# Nanobody edits against a Clostridium DUF4325 domain-containing protein

Target sequence: MKEIIVRDILKSNVAISKDDGDIVFNQIKTEIENKNSILIDFKNIDLINTAFLNNAIGKIYFIPIEKRMDTTVRIVNFPLEVMELLEEVINTAKEKASITEDA

Starting nanobody, numbered sequentially like the target: QVQLQESGGGLVAAGGSLRLSCAASGNTSNIHTMGWYRQAPGKERELVASISYVGITDYADSVKGRFTISRDNAKNTVYLAMASLKPEDTAVYYCAASHAVLIKAGLLGPEDMDYWGQGTQVTVSS

The two are predicted to dock like this:
């Protein structure tokens, strides 16, 4: 299982930009393409918003299912005060990915 | 370190109902995912239902419409209401939990969970 420590990748305790989201997502995508399961650790991140989360996490659902069939992404140490934000991003991305498949 | 304790199993006639409970104790802050798995003799342990911290649920196709998972975060407890029980529902039912939010293309497997209960037997007579 490959470990991704968000604080270390961003070199910041703030995760609010789309560009930072893409930096994290690109590492996730690389590991999924290598058929590695991933642990994403949010320890020491103090500020998070939907712009970051959509690009870092939401975009996972748009990776073709055959590429991620046997991988699991684990998100740990996510701040509880914004957990509803994360789950909303996940649900929205799942729903959009399903609609795109049907079209 | 998290300990999970199941209760509510037993013998029930086909068409009957049972309600399983699973209480978490120990380091229970940040339990994000909870679920119920089952294992019949000679078969692999399979997901029955999972529930996120905010209450988003997922179910195995074989139990949709008959089973309902719910949780009480204040009590760190997860429940499985089982209705319209069939003999093929006979299994040991295990409570499971994870500190992680889990993203996977399919249903969560046993390998995705961090903590397990001892199991409770559910037997459905024909």
């Amino acid at each position: 299982m490959k470990e991704i420590i968000v604080r270390d990748i961003l070199k910041s305790n703030v995760a609010i930009s789309k560009d930072d989201g893409d930096i994290v997502f690109n590492q996730i995508k690389t590991e999924i393409e290598n058929k590695n399961s991933i642990l994403i650790d949010f320890k020491n991140i103090d500020l998070i918003n939907t712009a970051f989360l959509n690009n870092a996490i939401g975009k996972i659902y748009f990776i073709p299912i055959e590429k991620r069939m046997d991988t699991t992404v684990r998100i740990v140490n996510f701040p509880l005060e914004v957990m509803e934000l994360l789950e909303e991003v996940i649900n929205t991305a799942k729903e959009k990915a399903s609609i795109t498949e049907d079209a | 370190q998290v300990q999970l304790q199941e209760s509510g199993g037993g013998l029930v006639a086909a068409g009957g109902s049972l309600r399983l409970s699973c209480a978490a104790s120990g380091n229970t802050s940040n339990i994000h995912t909870m679920g119920w798995y089952r294992q019949a003799p000679g078969k692999e342990r399979e997901l029955v239902a999972s529930i996120s911290y905010v209450g988003i649920t997922d179910y195995a196709d074989s139990v949709k419409g008959r089973f309902t998972i719910s949780r009480d975060n204040a009590k760190n407890t997860v429940y499985l209401a089982m209705a319209s029980l069939k003999p093929e529902d006979t299994a040991v039912y295990y409570c499971a939990a994870s500190h992680a939010v889990l993203i996977k293309a399919g249903l969560l497997g046993p390998e995705d969970m961090d903590y397990w209960g001892q199991g409770t037997q559910v037997t459905v007579s024909s």

Every structure and binding outcome here comes from prediction, and none from experiment.

## CDR3 and the target strand

The first mutant combines I103M and D112Q in the nanobody's CDR3 and gives a large predicted loss. M103 keeps isoleucine's hydrophobic contacts with the target's I60, Y61 and I90 and adds I57 and V73, while Q112 retains the hydrogen bonds to target T72 and R74. The contacts do not explain the loss, and the starting design remains the parent.

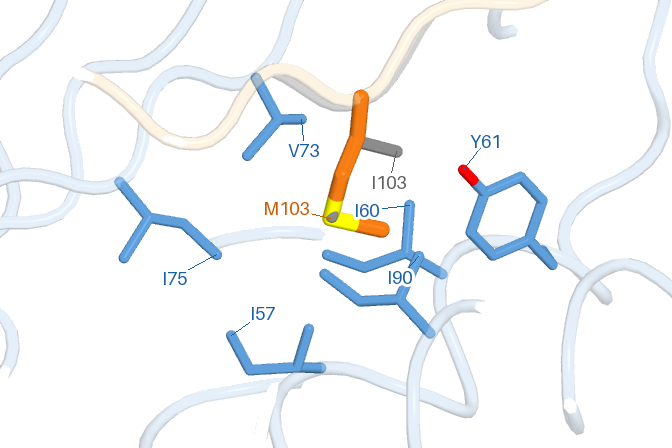
I103M near target I60, Y61 and I90, with the old side chain gray, the new one orange and target residues blue. Throughout, dashed lines are the polar contacts of just the one model drawn; only those that persist from model to model count as bonds in the text.

Pairing V54A in CDR2 with V101T in CDR3 is predicted to be beneficial. A54 gives up contact with the target's E84 but adds a backbone hydrogen bond to E87. T101 leaves target M83, staying against L86 and keeping its backbone pairing with I75. Either edit could be responsible, and both enter the parent.

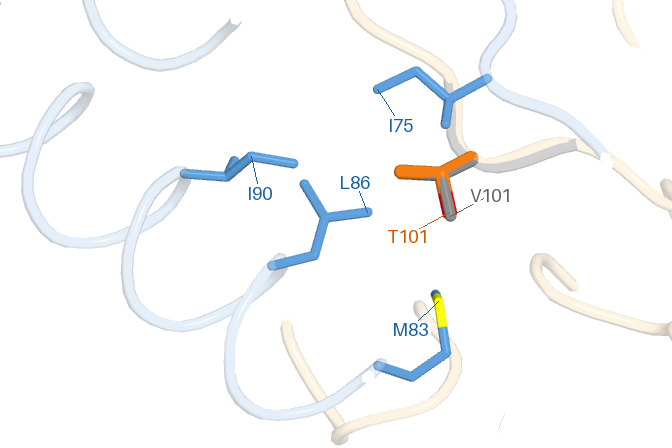
V101T beside target I75, M83 and L86.

L102E produces a predicted loss and is discarded. Glutamate forms a salt bridge with the target's R74, which leucine only rested against, but the nanobody's D112 loses its backbone hydrogen bond to that arginine. With nanobody D114 already paired to R74, another acid may simply compete for it.

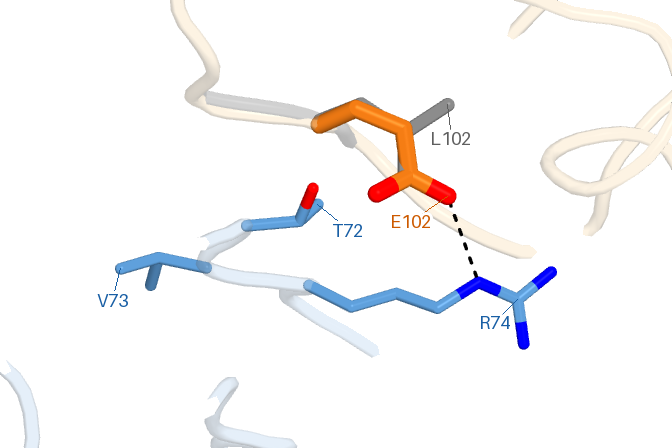
L102E beside target T72, V73 and R74.

D112T is predicted to be neutral, so the parent stands. In this parent, D112 holds the target's R74 through a backbone hydrogen bond, which threonine preserves. The acidic side chain therefore seems dispensable.

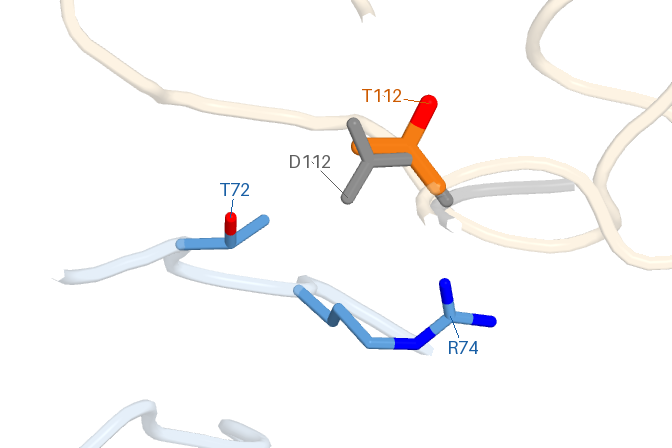
D112T near target T72 and R74.

Combining S29G in CDR1 with I103N is predicted to be strongly deleterious. N103 abandons the target's I60, Y61 and I90 and the backbone pairing with V73, hydrogen bonding to R68 and T71 instead, and the nanobody shifts on the target. Position 29 only grazes the surface in either form, so a polar amide in a hydrophobic site is the likelier cause. Neither edit is kept.

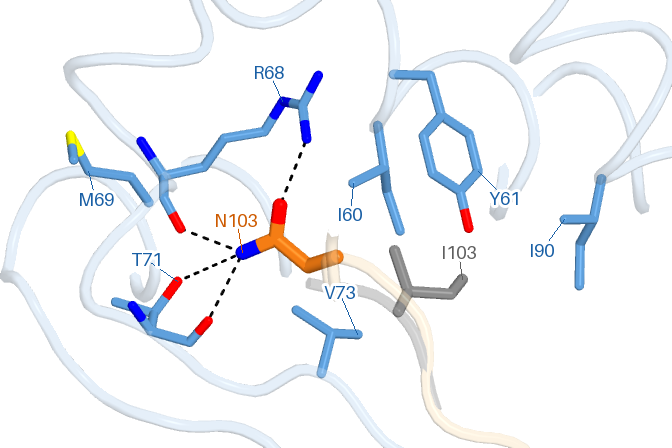
I103N with target I60, Y61, R68, T71 and I90.

L102F brings a predicted gain and joins the parent. Phenylalanine keeps leucine's contact with the target's R74 and also reaches T72, while nanobody A105 picks up target I65. A flat aromatic ring can lie along an arginine side chain without adding charge, which may explain the benefit.

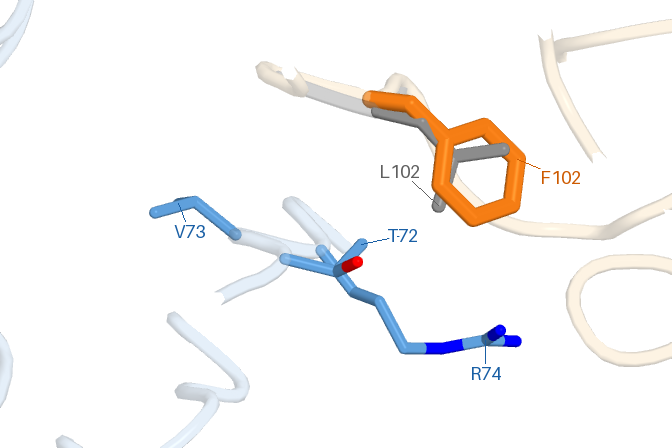
L102F beside target T72, V73 and R74.

## Position 53 and the CDR3 contacts

With Y53H and I103L together, the mutant shows a large predicted loss and is set aside. The smaller H53 keeps the target's M83 but no longer reaches L80. L103 retains isoleucine's contacts and adds target I75, although neighboring F102 slips off T72. Leucine's different branching could disturb the loop, but the two edits cannot be separated.

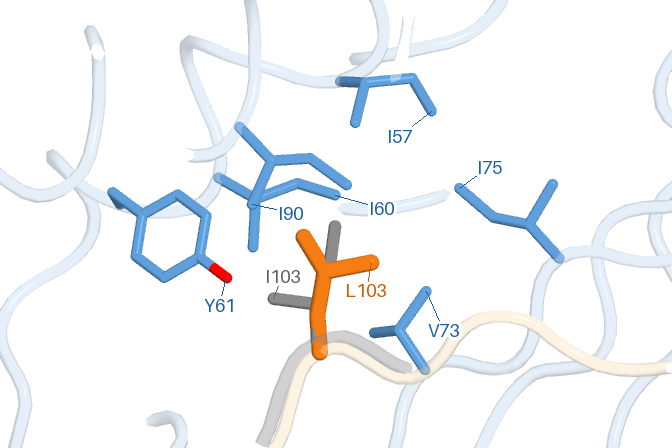
I103L among target I60, Y61, V73, I75 and I90.

The combination of H32N and Y53R is predicted to be neutral, leaving the parent unchanged. N32 loses histidine's contact with the target's F78 and only brushes M83. R53 gives up target L80 but still lies against M83 and keeps the backbone hydrogen bond to E87.

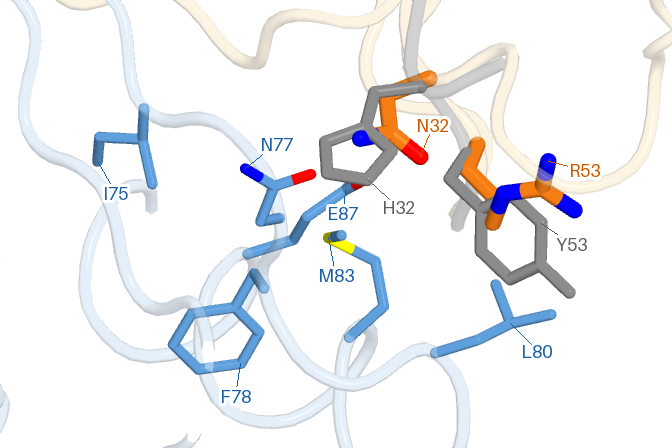
Y53R and H32N near target F78, L80, M83 and E87.

Y53R alone is predicted to be deleterious and is not adopted. Here arginine contacts neither L80 nor M83 on the target, and nanobody A54 and I56 lose contact with target E84 and E87, respectively. Tyrosine's ring probably covers the nonpolar patch better than a flexible, charged chain. Since arginine is tolerated alongside N32, where it still reaches M83, its effect appears to depend on context.

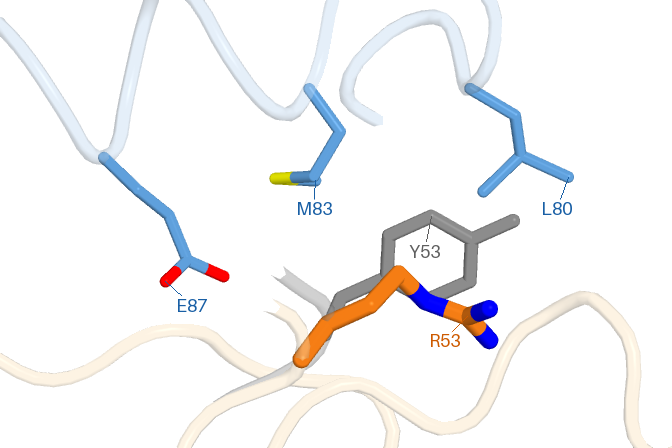
Y53R beside target L80, M83 and E87.

A large predicted loss follows when S98G accompanies I103L, and both are dropped. Glycine removes serine's faint contact with the target's R74, and nanobody D112 and D114 lose their bonds to that arginine. L103 trades target I60 for I57 and I75. Both leucine mutants fare badly, which casts suspicion on I103L, though a more flexible loop at G98 could also contribute.

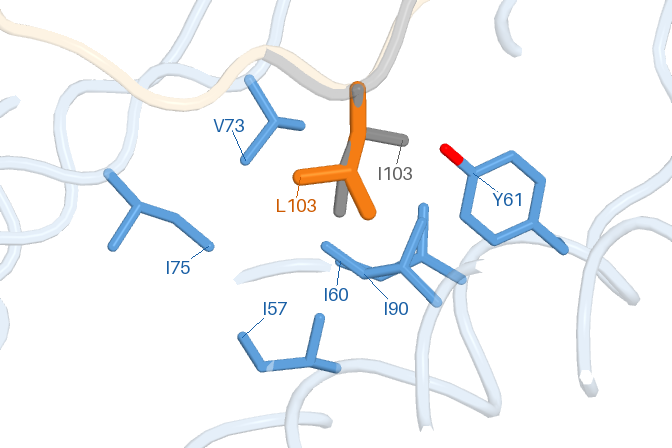
I103L with target I57, I60, Y61, I75 and I90.

Y53L with I103V is predicted to be deleterious, and the parent is retained. L53 falls short of the target's L80, and V103 no longer reaches I90. Valine preserves isoleucine's branching but is one carbon smaller, so each edit may leave nonpolar surface uncovered.

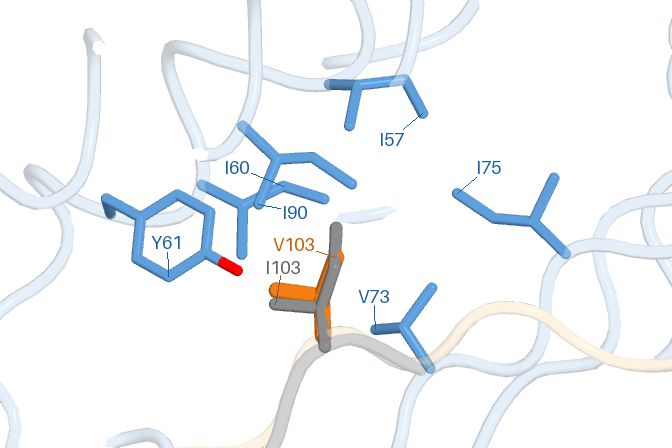
I103V among target I60, Y61, V73 and I90.

For F102H with K104Q, the result is a large predicted loss. H102 stays against the target's R74 but leaves T72, and Q104 only skims T72, where lysine made firm contact. Nanobody D112 also loses its backbone bond to R74. A looser hold on this target strand is a plausible cause, and neither edit advances.

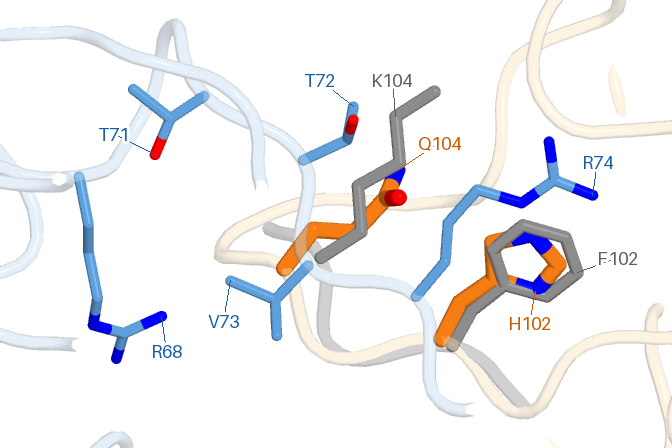
F102H and K104Q near target R68, T71, T72 and R74.

H99M with A100I is predicted to be strongly deleterious and is rejected. M99 loses histidine's light contact with the target's I75 and V76, while the bulkier I100 adds V76 to its contact with R74. Nanobody D112 and D114 both lose their bonds to R74, and F102 leaves target T72. The added bulk may displace the arginine from its partners.

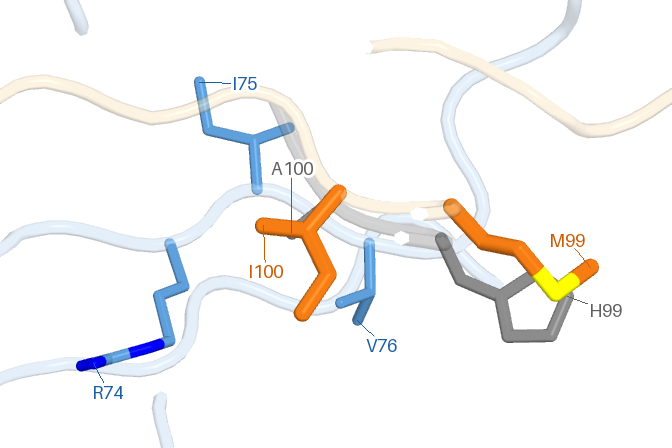
A100I and H99M beside target R74, I75 and V76.

## CDR2 and the target helix around E87

Together, S52M and I56H give a predicted gain. M52 exchanges serine's hydrogen bond to the target's E87 for close contact with E87 and I90. H56 keeps isoleucine's contacts with E87 and N91 and adds side-chain and backbone hydrogen bonds to E87. Nanobody D58 also gains a salt bridge with target K94, and nanobody H32 reaches target V76. The edits may be complementary, with histidine taking over serine's polar role, and both pass into the parent.

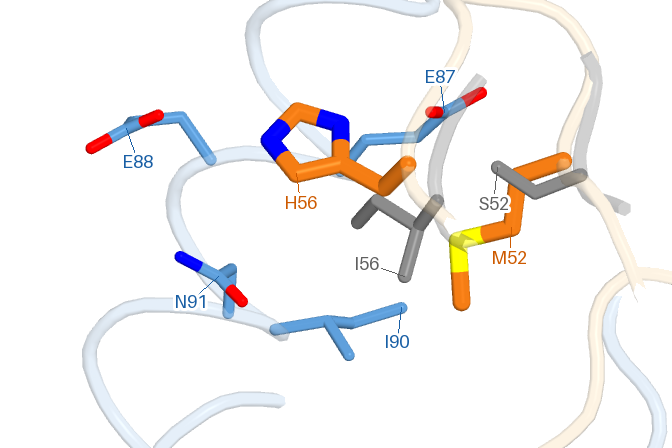
I56H and S52M beside target E87, I90 and N91.

Introducing Y53R with the reversion T101V leads to a predicted loss, so neither is kept. V101 regains the target's M83, but R53 loses it, and nanobody H32 comes away from target V76 and F78. Because Y53R is already unfavorable alone in an earlier parent, this mutant does not establish whether threonine is better than valine.

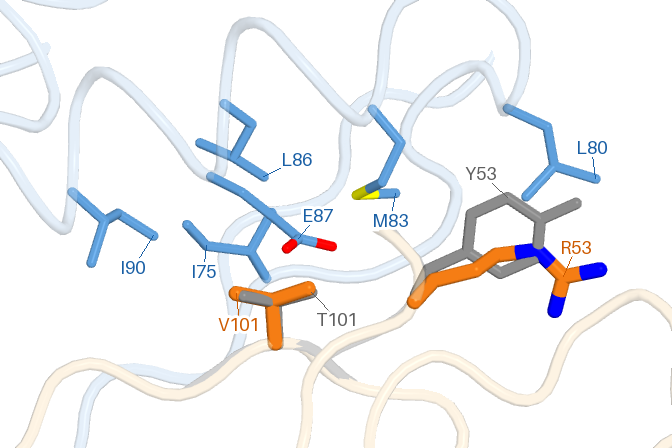
T101V and Y53R near target I75, L80, M83, L86 and E87.

The mutant carrying H32Y and A54W is predicted to be deleterious. Y32 moves its hydrogen bond from the backbone of target I75 to that of F78. W54 reaches target M83 and I90 but loses E84 and the backbone bond to E87. Meanwhile, nanobody M52 loses E87 and I90, and Y53 loses M83, suggesting that tryptophan crowds out its neighbors. The parent stays.

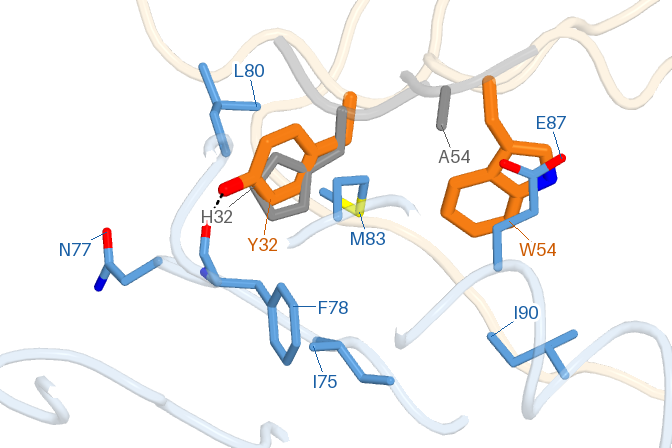
H32Y and A54W near target I75, F78, M83, E87 and I90.

G55M is predicted to be neutral and is not carried forward. Glycine's backbone hydrogen bond to the target's E87 gives way to a glancing contact. The neighboring CDR2 residues may hold this glutamate well enough without it.

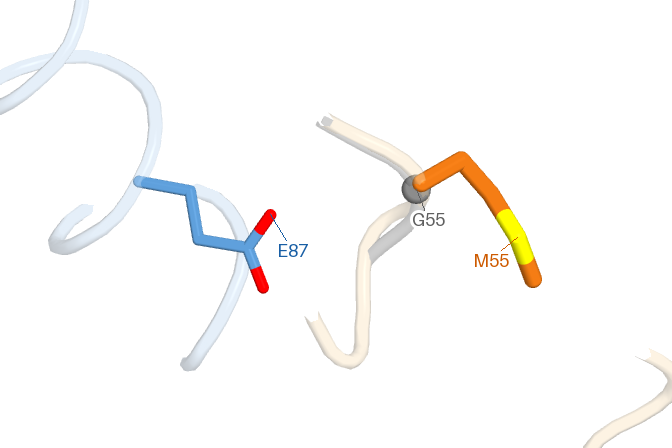
G55M beside target E87.

A54N with F102Y yields a predicted loss. N54 keeps its hold on the target's E87 but leaves E84, and Y102 adds a hydrogen bond to R74. Elsewhere, nanobody H32 loses target V76 and F78, and nanobody M52 loses target I90. The new bond may not repay the lost nonpolar contact, though neither edit can be singled out. The parent is unchanged.

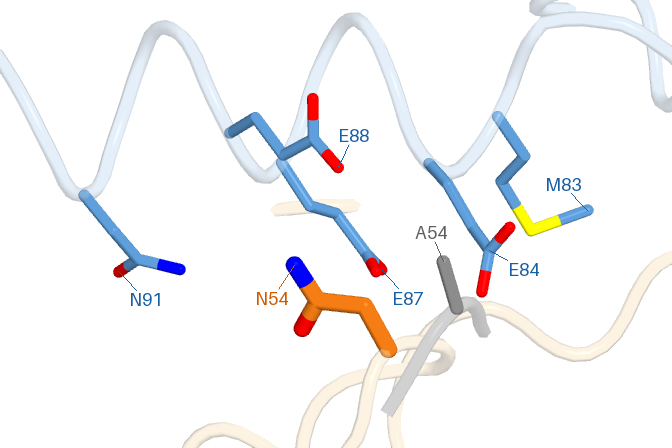
A54N near target E84, E87 and N91.

## The resulting interface

The best design carries S52M, V54A, I56H, V101T and L102F. It shows a large predicted gain over the start, and its interface is modelled with confidence.

Final sequence: QVQLQESGGGLVAAGGSLRLSCAASGNTSNIHTMGWYRQAPGKERELVASIMYAGHTDYADSVKGRFTISRDNAKNTVYLAMASLKPEDTAVYYCAASHATFIKAGLLGPEDMDYWGQGTQVTVSS

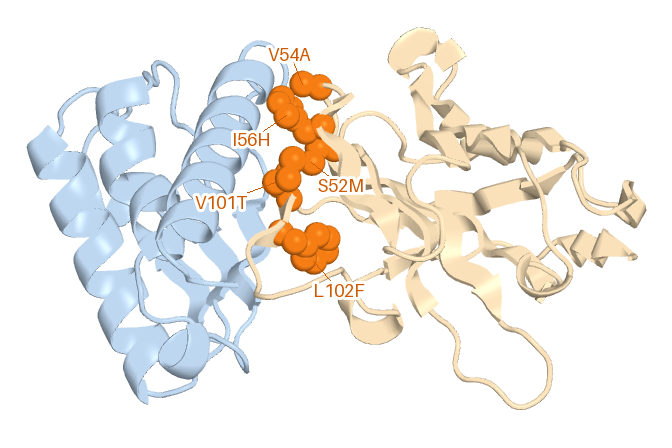
The final complex, with the target pale blue, the nanobody pale orange and side chains that differ from the start as orange spheres.

The predictions favor a CDR3 whose backbone pairs with the target's V73 and I75 through positions 103 and 101, with I103 against target I60, Y61 and I90. Every mutant replacing this isoleucine shows a predicted loss, although each carries a second edit. Around target R74, the favored arrangement is a small A100, phenylalanine at 102, a backbone bond from 112 and a salt bridge from D114.

In CDR2, the predictions favor Y53 over the target's L80 and M83, a small residue at 54, and M52 paired with H56 around target E87. Nanobody H32 and D58 extend the interface to target F78 and K94, while positions 55 and 112 each tolerate the one substitution tested alone.

The models argue against an acid at 102, a polar residue at 103 and, in most contexts, arginine at 53. Less certainly, they disfavor bulk at 54 or 100. Above all, a new contact tends to bring no predicted benefit when it costs neighboring residues theirs.